An arginine stands on one helix of the target, a globin-sensor domain-containing protein from Thermofilaceae, beside a largely hydrophobic surface edged with acidic residues. A 64-residue minibinder lays two helices across this site. All structures and binding effects described here come from computation, and only experiments could confirm them.

Target sequence: MQEEILAEVVREGEVAFRLLGLTSSEVGRLQSLAPSILEREEEIVSSTLEAIKKMPETSSILQDESAELGLRMVLESLLTFLFMGDYGREHAETAFRAGLAFIQLGLSEGILVGSVGHLVGEAARFLDSPTDVPALVKAAYWNLAVVLHAYQHLRMFIIREAAGISGKVLDRLVKLYTAQVLEKMGVKIHS

Starting binder: MAKYFKRRAKKREELIELYEKSKDDKEYSELLEFFINFELYVEAYFEKKYNKRKKKKKKKKKKE

Predicted complex (target, then binder):
Amino acid sequence: MQEEILAEVVREGEVAFRLLGLTSSEVGRLQSLAPSILEREEEIVSSTLEAIKKMPETSSILQDESAELGLRMVLESLLTFLFMGDYGREHAETAFRAGLAFIQLGLSEGILVGSVGHLVGEAARFLDSPTDVPALVKAAYWNLAVVLHAYQHLRMFIIREAAGISGKVLDRLVKLYTAQVLEKMGVKIHS
Amino acid sequence: MAKYFKRRAKKREELIELYEKSKDDKEYSELLEFFINFELYVEAYFEKKYNKRKKKKKKKKKKE
């Protein structure tokens, strides 16, 4: 069961990698920037953490000292993935665990996406050249594709366990109800 | 990069300290344990990559 989940995560990472077109040269360039960016880690991460803490959706969650420390460490990890990642199996598995960490904190996908975007914006201020920005954007979206899979997995796991159905049956039901949802929204499925 | 790993290790030690003090509070200690394990997994991944690069540089220097 755990191996099936990790295989899905790795496959999702491979799909995203191919579409994004992140080259080995771009990966190497980001890795060469890591020492200088990570010297600014506390500034970048604290700025993002403070932005998250100001949101009404998160303020009660993050009043706990352990939750704040945990979030800080996850944000540090995400920043490090952007620059030190190799986009292989272990990277995808490790990034997936960052998604599980956000879920454990009770933080939404929207907060996660916004957090990565905020980290990217802050880190971009310290790049050597604007030509490094495309590589950083690709790195961000690759990591998001993997990290967001944690939310999909949790929902699928709960539904499968509660309903006692296979993943393939669930996939069929999702397609069926997508058509129903579109009809309820006033979209006619006919061409 | 050595400074980076020292900083992460220090934060991990803070988590372990909080965990040891809080074993009686099940919810709090479970949250801390989760993040201790998360940190250990992440650190092992990045240390492997960093150590591989150091080995590669040493080999190149020896050859010269």

Each step is compared with the reference, the best design so far, which is initially the starting binder.

Step 1 swaps Y41→E in the binder's second helix, and the design scores above the reference. The tyrosine lies against target T94 and R97 and hydrogen-bonds to that arginine. Glutamate gives up T94 but forms a salt bridge with R97, while binder Y45 gains contact with target F81. An acid suits a positive neighbour, though the benefit could also come from removing the bulky ring. The swap is carried forward.

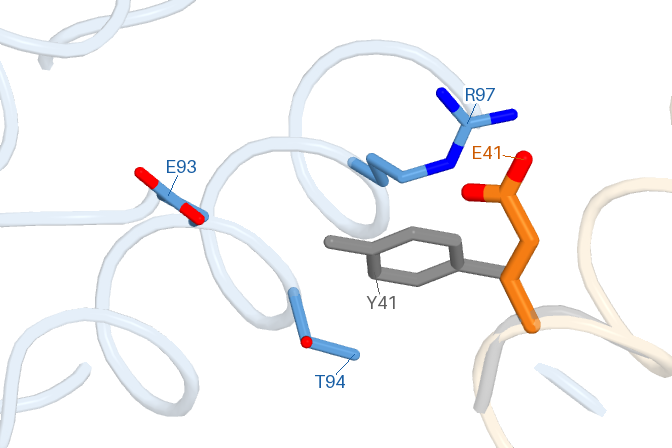
Y41→E beside target E93, T94 and R97, with the old side chain gray, the new one orange and target residues blue. Throughout, dashed lines are the polar contacts of just the one model drawn; the discussion ignores those that don't recur across predictions.

Step 2 combines Y4→F and F38→M, and the result is expected to be a far weaker binder. In the reference, binder Y4 touches target L38, E41 and T80 and hydrogen-bonds to T80, while binder F38 sits among target V74, S77, R97 and A98. The swaps remove a hydroxyl and an aromatic ring, but the variant cannot be placed reliably on the target, so there are no new contacts to explain the drop. Both are discarded.

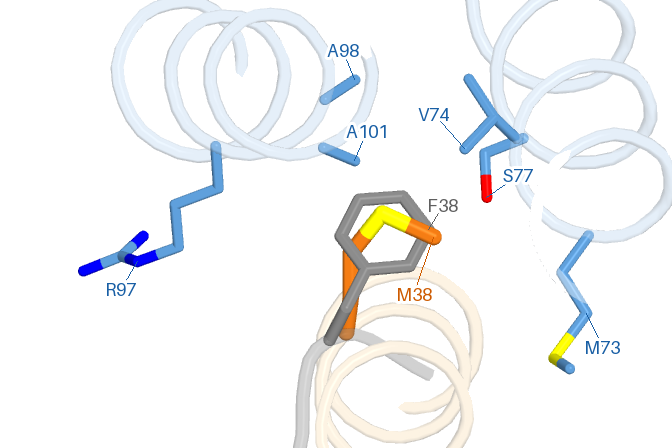
F38→M among target M73, V74, S77, R97, A98 and A101.

Step 3, F46→M, scores about level with the reference. Methionine keeps the ring's contacts with target T80 and M84 but loses F81. Elsewhere, binder V42 reaches target S77, and binder M1 leaves target P35 and M84. A flexible hydrophobic chain seems an adequate substitute here, but without a gain F46 stays.

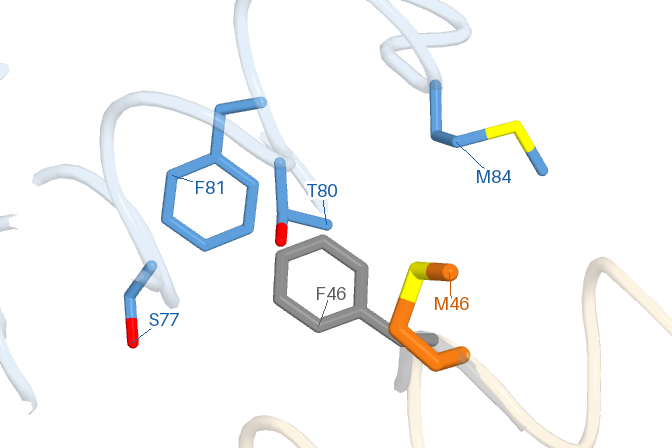
F46→M with target S77, T80, F81 and M84.

Step 4 pairs Y28→L with R53→M, giving what is expected to be a stronger binder. Binder Y28 rests on target D64 and S66, which the smaller leucine only grazes. Methionine at 53 stays against target Q31 without the arginine's hydrogen bond to its backbone. Meanwhile, binder R7 meets target E42 and binder L31 meets target Q104. Since both edited positions lose interactions, the gain may reflect better seating of the whole binder. Neither swap can be credited alone, and both enter the reference.

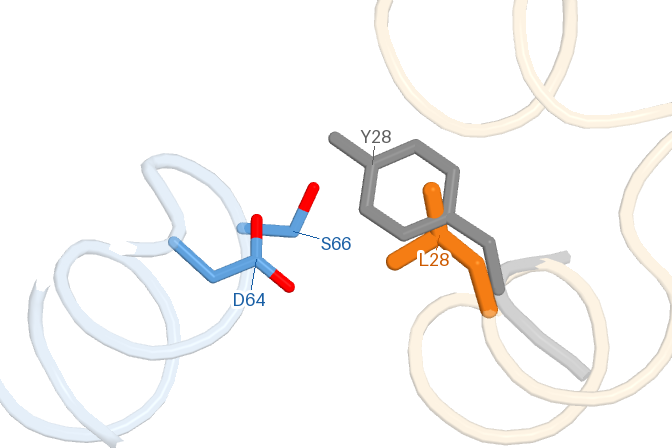
Y28→L near target D64 and S66.

Step 5 makes F38→N and E41→R, and predicted binding is essentially unchanged. Asparagine retains target R97 but loses V74, S77 and A98, and the new arginine replaces the salt bridge to R97 with a like charge close by. Both look unfavorable, although new bonds from binder R8 to target E76 and the M73 backbone may compensate. The ring at 38 is dispensable in this combination, so its loss alone is a doubtful explanation for step 2. Neither swap is kept.

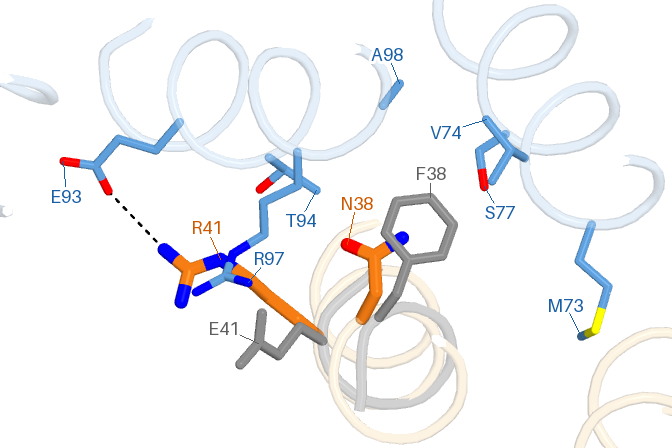
F38→N and E41→R with target residues including V74, S77, R97 and A98.

With F35→L and K49→Q, step 6 scores above the reference. Binder F35 contacts target G70, V74, A101 and L105, a patch that leucine only brushes. Glutamine at 49 remains against target D86 and adds a hydrogen bond to the M84 backbone. Target D86 also gains a salt bridge from binder K52 and a hydrogen bond between its backbone and binder Y45, while binder L31 reaches target L105. This richer polar network may drive the improvement, or the smaller residue at 35 may let the helix settle. Both swaps go forward.

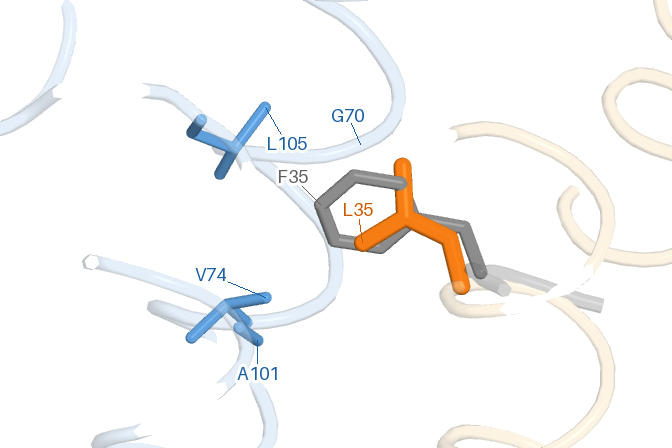
F35→L facing target G70, V74, A101 and L105.

Step 7 introduces M1→Q and Y4→F and scores much like the reference. Glutamine abandons the methionine's hydrophobic contacts with target P35, L38 and M84. Phenylalanine still covers target L38, E41 and T80, but loses E76 and the hydrogen bond to T80. That bond appears optional here, which suggests that the drop in step 2 involves methionine at 38 or that particular pairing. The reference stands.

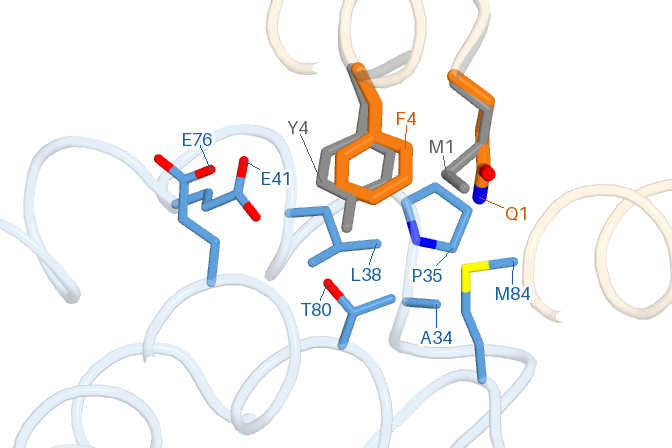
Y4→F and M1→Q with target residues including P35, L38, E41, T80 and M84.

In step 8, E14→Q and K48→A give a binder expected to be neither stronger nor weaker. Either residue at 14 only skims target L69. Alanine at 48 removes a salt bridge to target E90, and binder L35 edges onto target G70. The bridge may be worth little, as is common for charge pairs that compete with water. Both swaps are dropped.

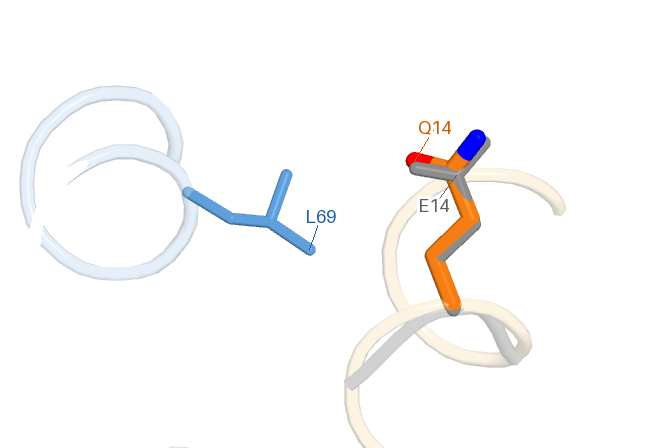
E14→Q next to target L69.

Step 9 tries R12→F with E41→S, and the design roughly ties the reference. Binder position 12 hardly reaches target M73 with either side chain. Serine loses the salt bridge to target R97, while first-helix contacts shift, with binder F5 now meeting target M84. Together with step 5, this hints that step 1 owes more to shedding tyrosine than to adding charge, though the partner swaps leave that uncertain. Nothing is carried forward.

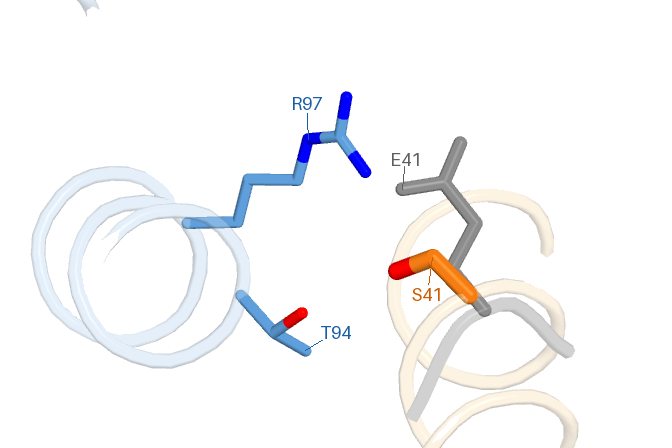
E41→S beside target T94 and R97.

Step 10, R7→N with Y50→W, leaves expected binding about where it is. Asparagine loses the arginine's salt bridges to target E41 and E42 and its hydrogen bond to the L38 backbone. Tryptophan leans on target P35, whereas the tyrosine only grazes M84. A loss and a gain may cancel, or both may be minor. The reference keeps R7 and Y50.

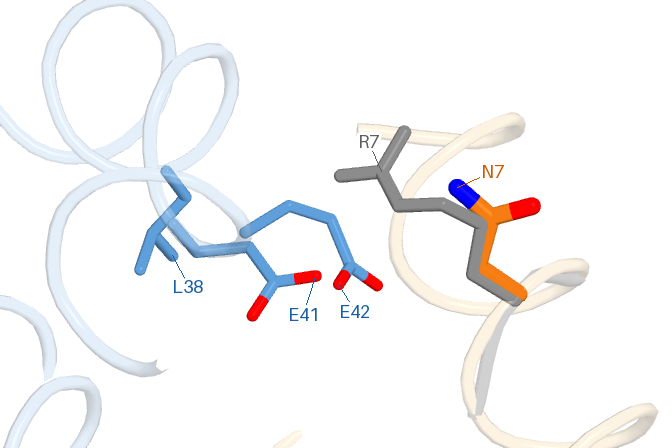
R7→N with target L38, E41 and E42.

Step 11 swaps R8→Y and F34→Y and scores below the reference. Tyrosine at 8 preserves a hydrogen bond to target S77 and touches M73, but forfeits the salt bridge to E76. Tyrosine at 34 keeps target L100, A101 and Q104 and adds a hydrogen bond to the R97 backbone. Binder R7 also loses its packing against target E42. The cost could lie in removing a positive charge near acidic residues, or in bringing a hydroxyl into a mostly nonpolar patch. Both swaps are set aside.

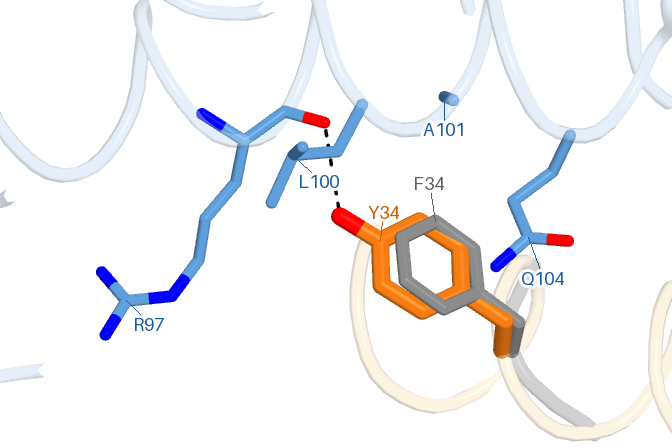
F34→Y among target R97, L100, A101 and Q104.

Step 12 is K10→E, which scores on a par with the reference. Neither side chain holds a lasting contact with the target, although binder E14 now touches target L69. The charge reversal probably lies too far from the interface to matter, and it is not adopted.

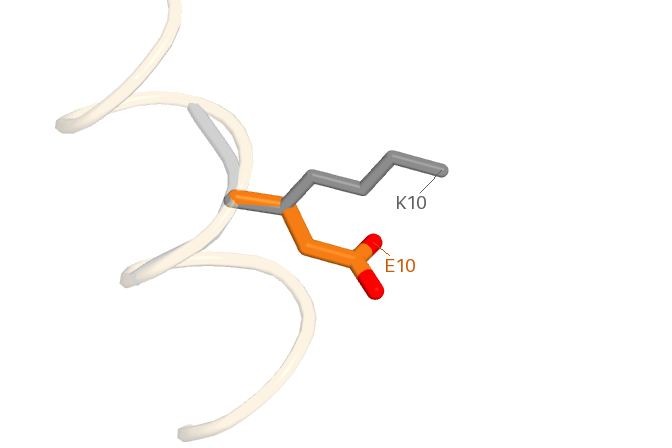
K10→E, with no target residue near enough to draw.

For E33→K in step 13, predicted binding holds steady. This second-helix position does not engage the target with either charge, which likely explains the indifference. Binder L35 gains target G70, a contact that also appears in steps 7 and 8 without a net benefit. E33 remains.

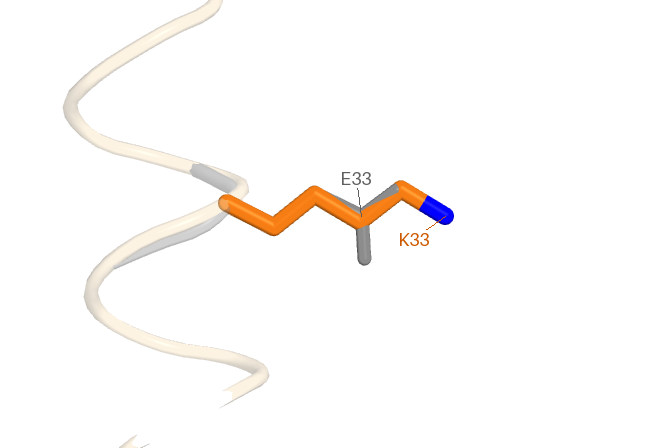
E33→K, with no target residue within drawing range.

Step 14 joins E41→D to F46→V and scores about the same as the reference. The shorter acid still forms a salt bridge with target R97. Valine keeps target T80 and gains M84 while giving up S77 and F81, both of which binder V42 picks up. A neighbour thus seems able to cover for a smaller hydrophobic residue at 46. Neither swap is retained.

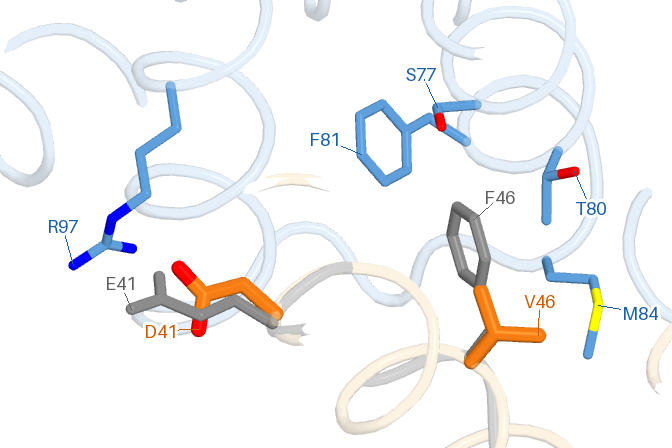
F46→V and E41→D with target S77, T80, F81, M84 and R97.

Step 15 makes K54→L, with no appreciable change in expected binding. Neither lysine nor leucine settles against the target, and no contacts shift elsewhere. The added hydrophobic surface apparently finds no partner, and K54 stays.

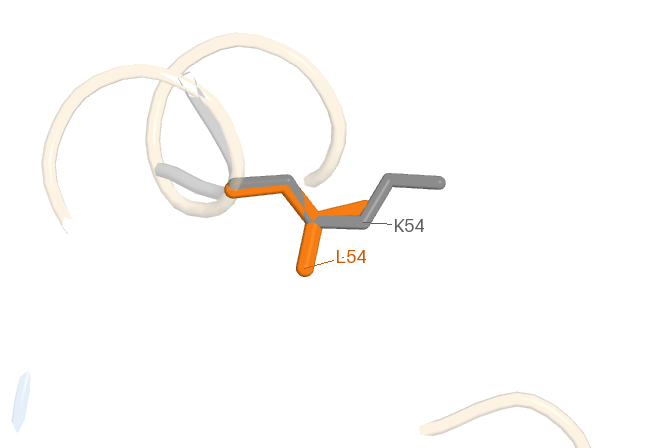
K54→L, with no target residue close enough to show.

In step 16, S22→A and L32→I score level with the reference. Binder position 22 stays off the interface, isoleucine meets target S66 as leucine does, and binder L35 again touches target G70. The contact with S66 seems insensitive to how the side chain branches. The reference is unchanged.

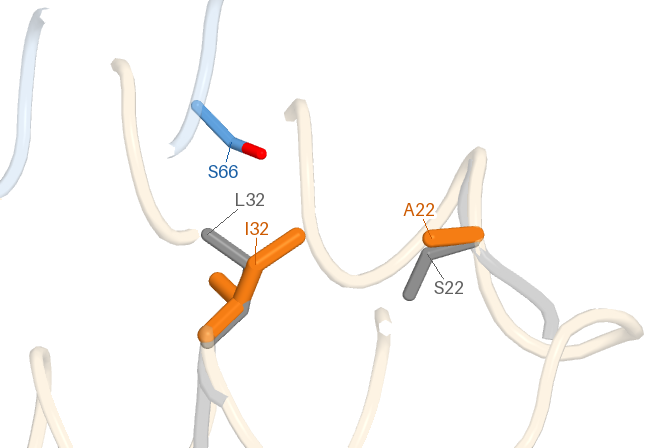
L32→I and S22→A with target S66.

The best design overall comes from step 6 and carries Y28→L, F35→L, Y41→E, K49→Q and R53→M. It is expected to be a far stronger binder than the start, and its interface is predicted with confidence.

Final binder: MAKYFKRRAKKREELIELYEKSKDDKELSELLEFLINFELEVEAYFEKQYNKMKKKKKKKKKKE

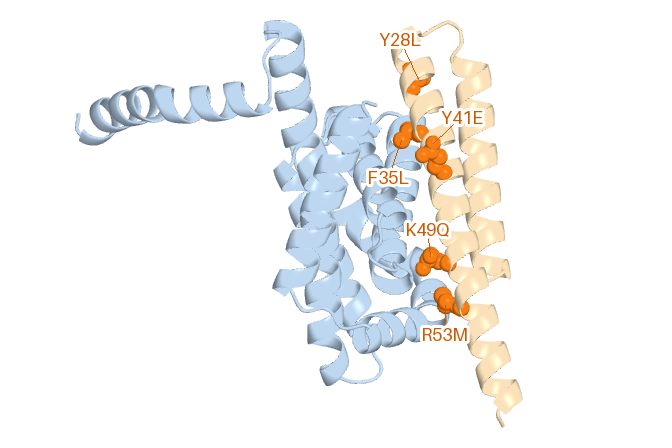
The final complex, with the target pale blue, the binder pale orange and side chains that differ from the start as orange spheres.

Against this target, the predictions favor a hydrophobic second helix flanked by polar contacts. Binder F34 covers target L100 and A101, binder F38 lies on target V74 and A98, and binder L31 reaches target L105. Binder position 46 meets target T80 and accepts phenylalanine, methionine or valine. Nearby, binder Y45, Q49 and K52 supply hydrogen bonds and a salt bridge around target M84 and D86. Bigger is not always better: the favored design has leucines in place of rings at 28 and 35, plus methionine at 53, although each arrives in a paired swap. Opposite target R97, glutamate is preferred to tyrosine, and aspartate, serine and arginine are tolerated in the combinations tried.

On the first helix, the favored design sets an aromatic ring at 4 against target L38 and T80, and turns binder R7, R8 and K11 toward the target's acidic E41, E42 and E76. Swaps at binder positions 10, 22, 33 and 54, away from the interface, bring no predicted gain. The combinations to avoid are R8→Y with F34→Y and, above all, Y4→F with F38→M.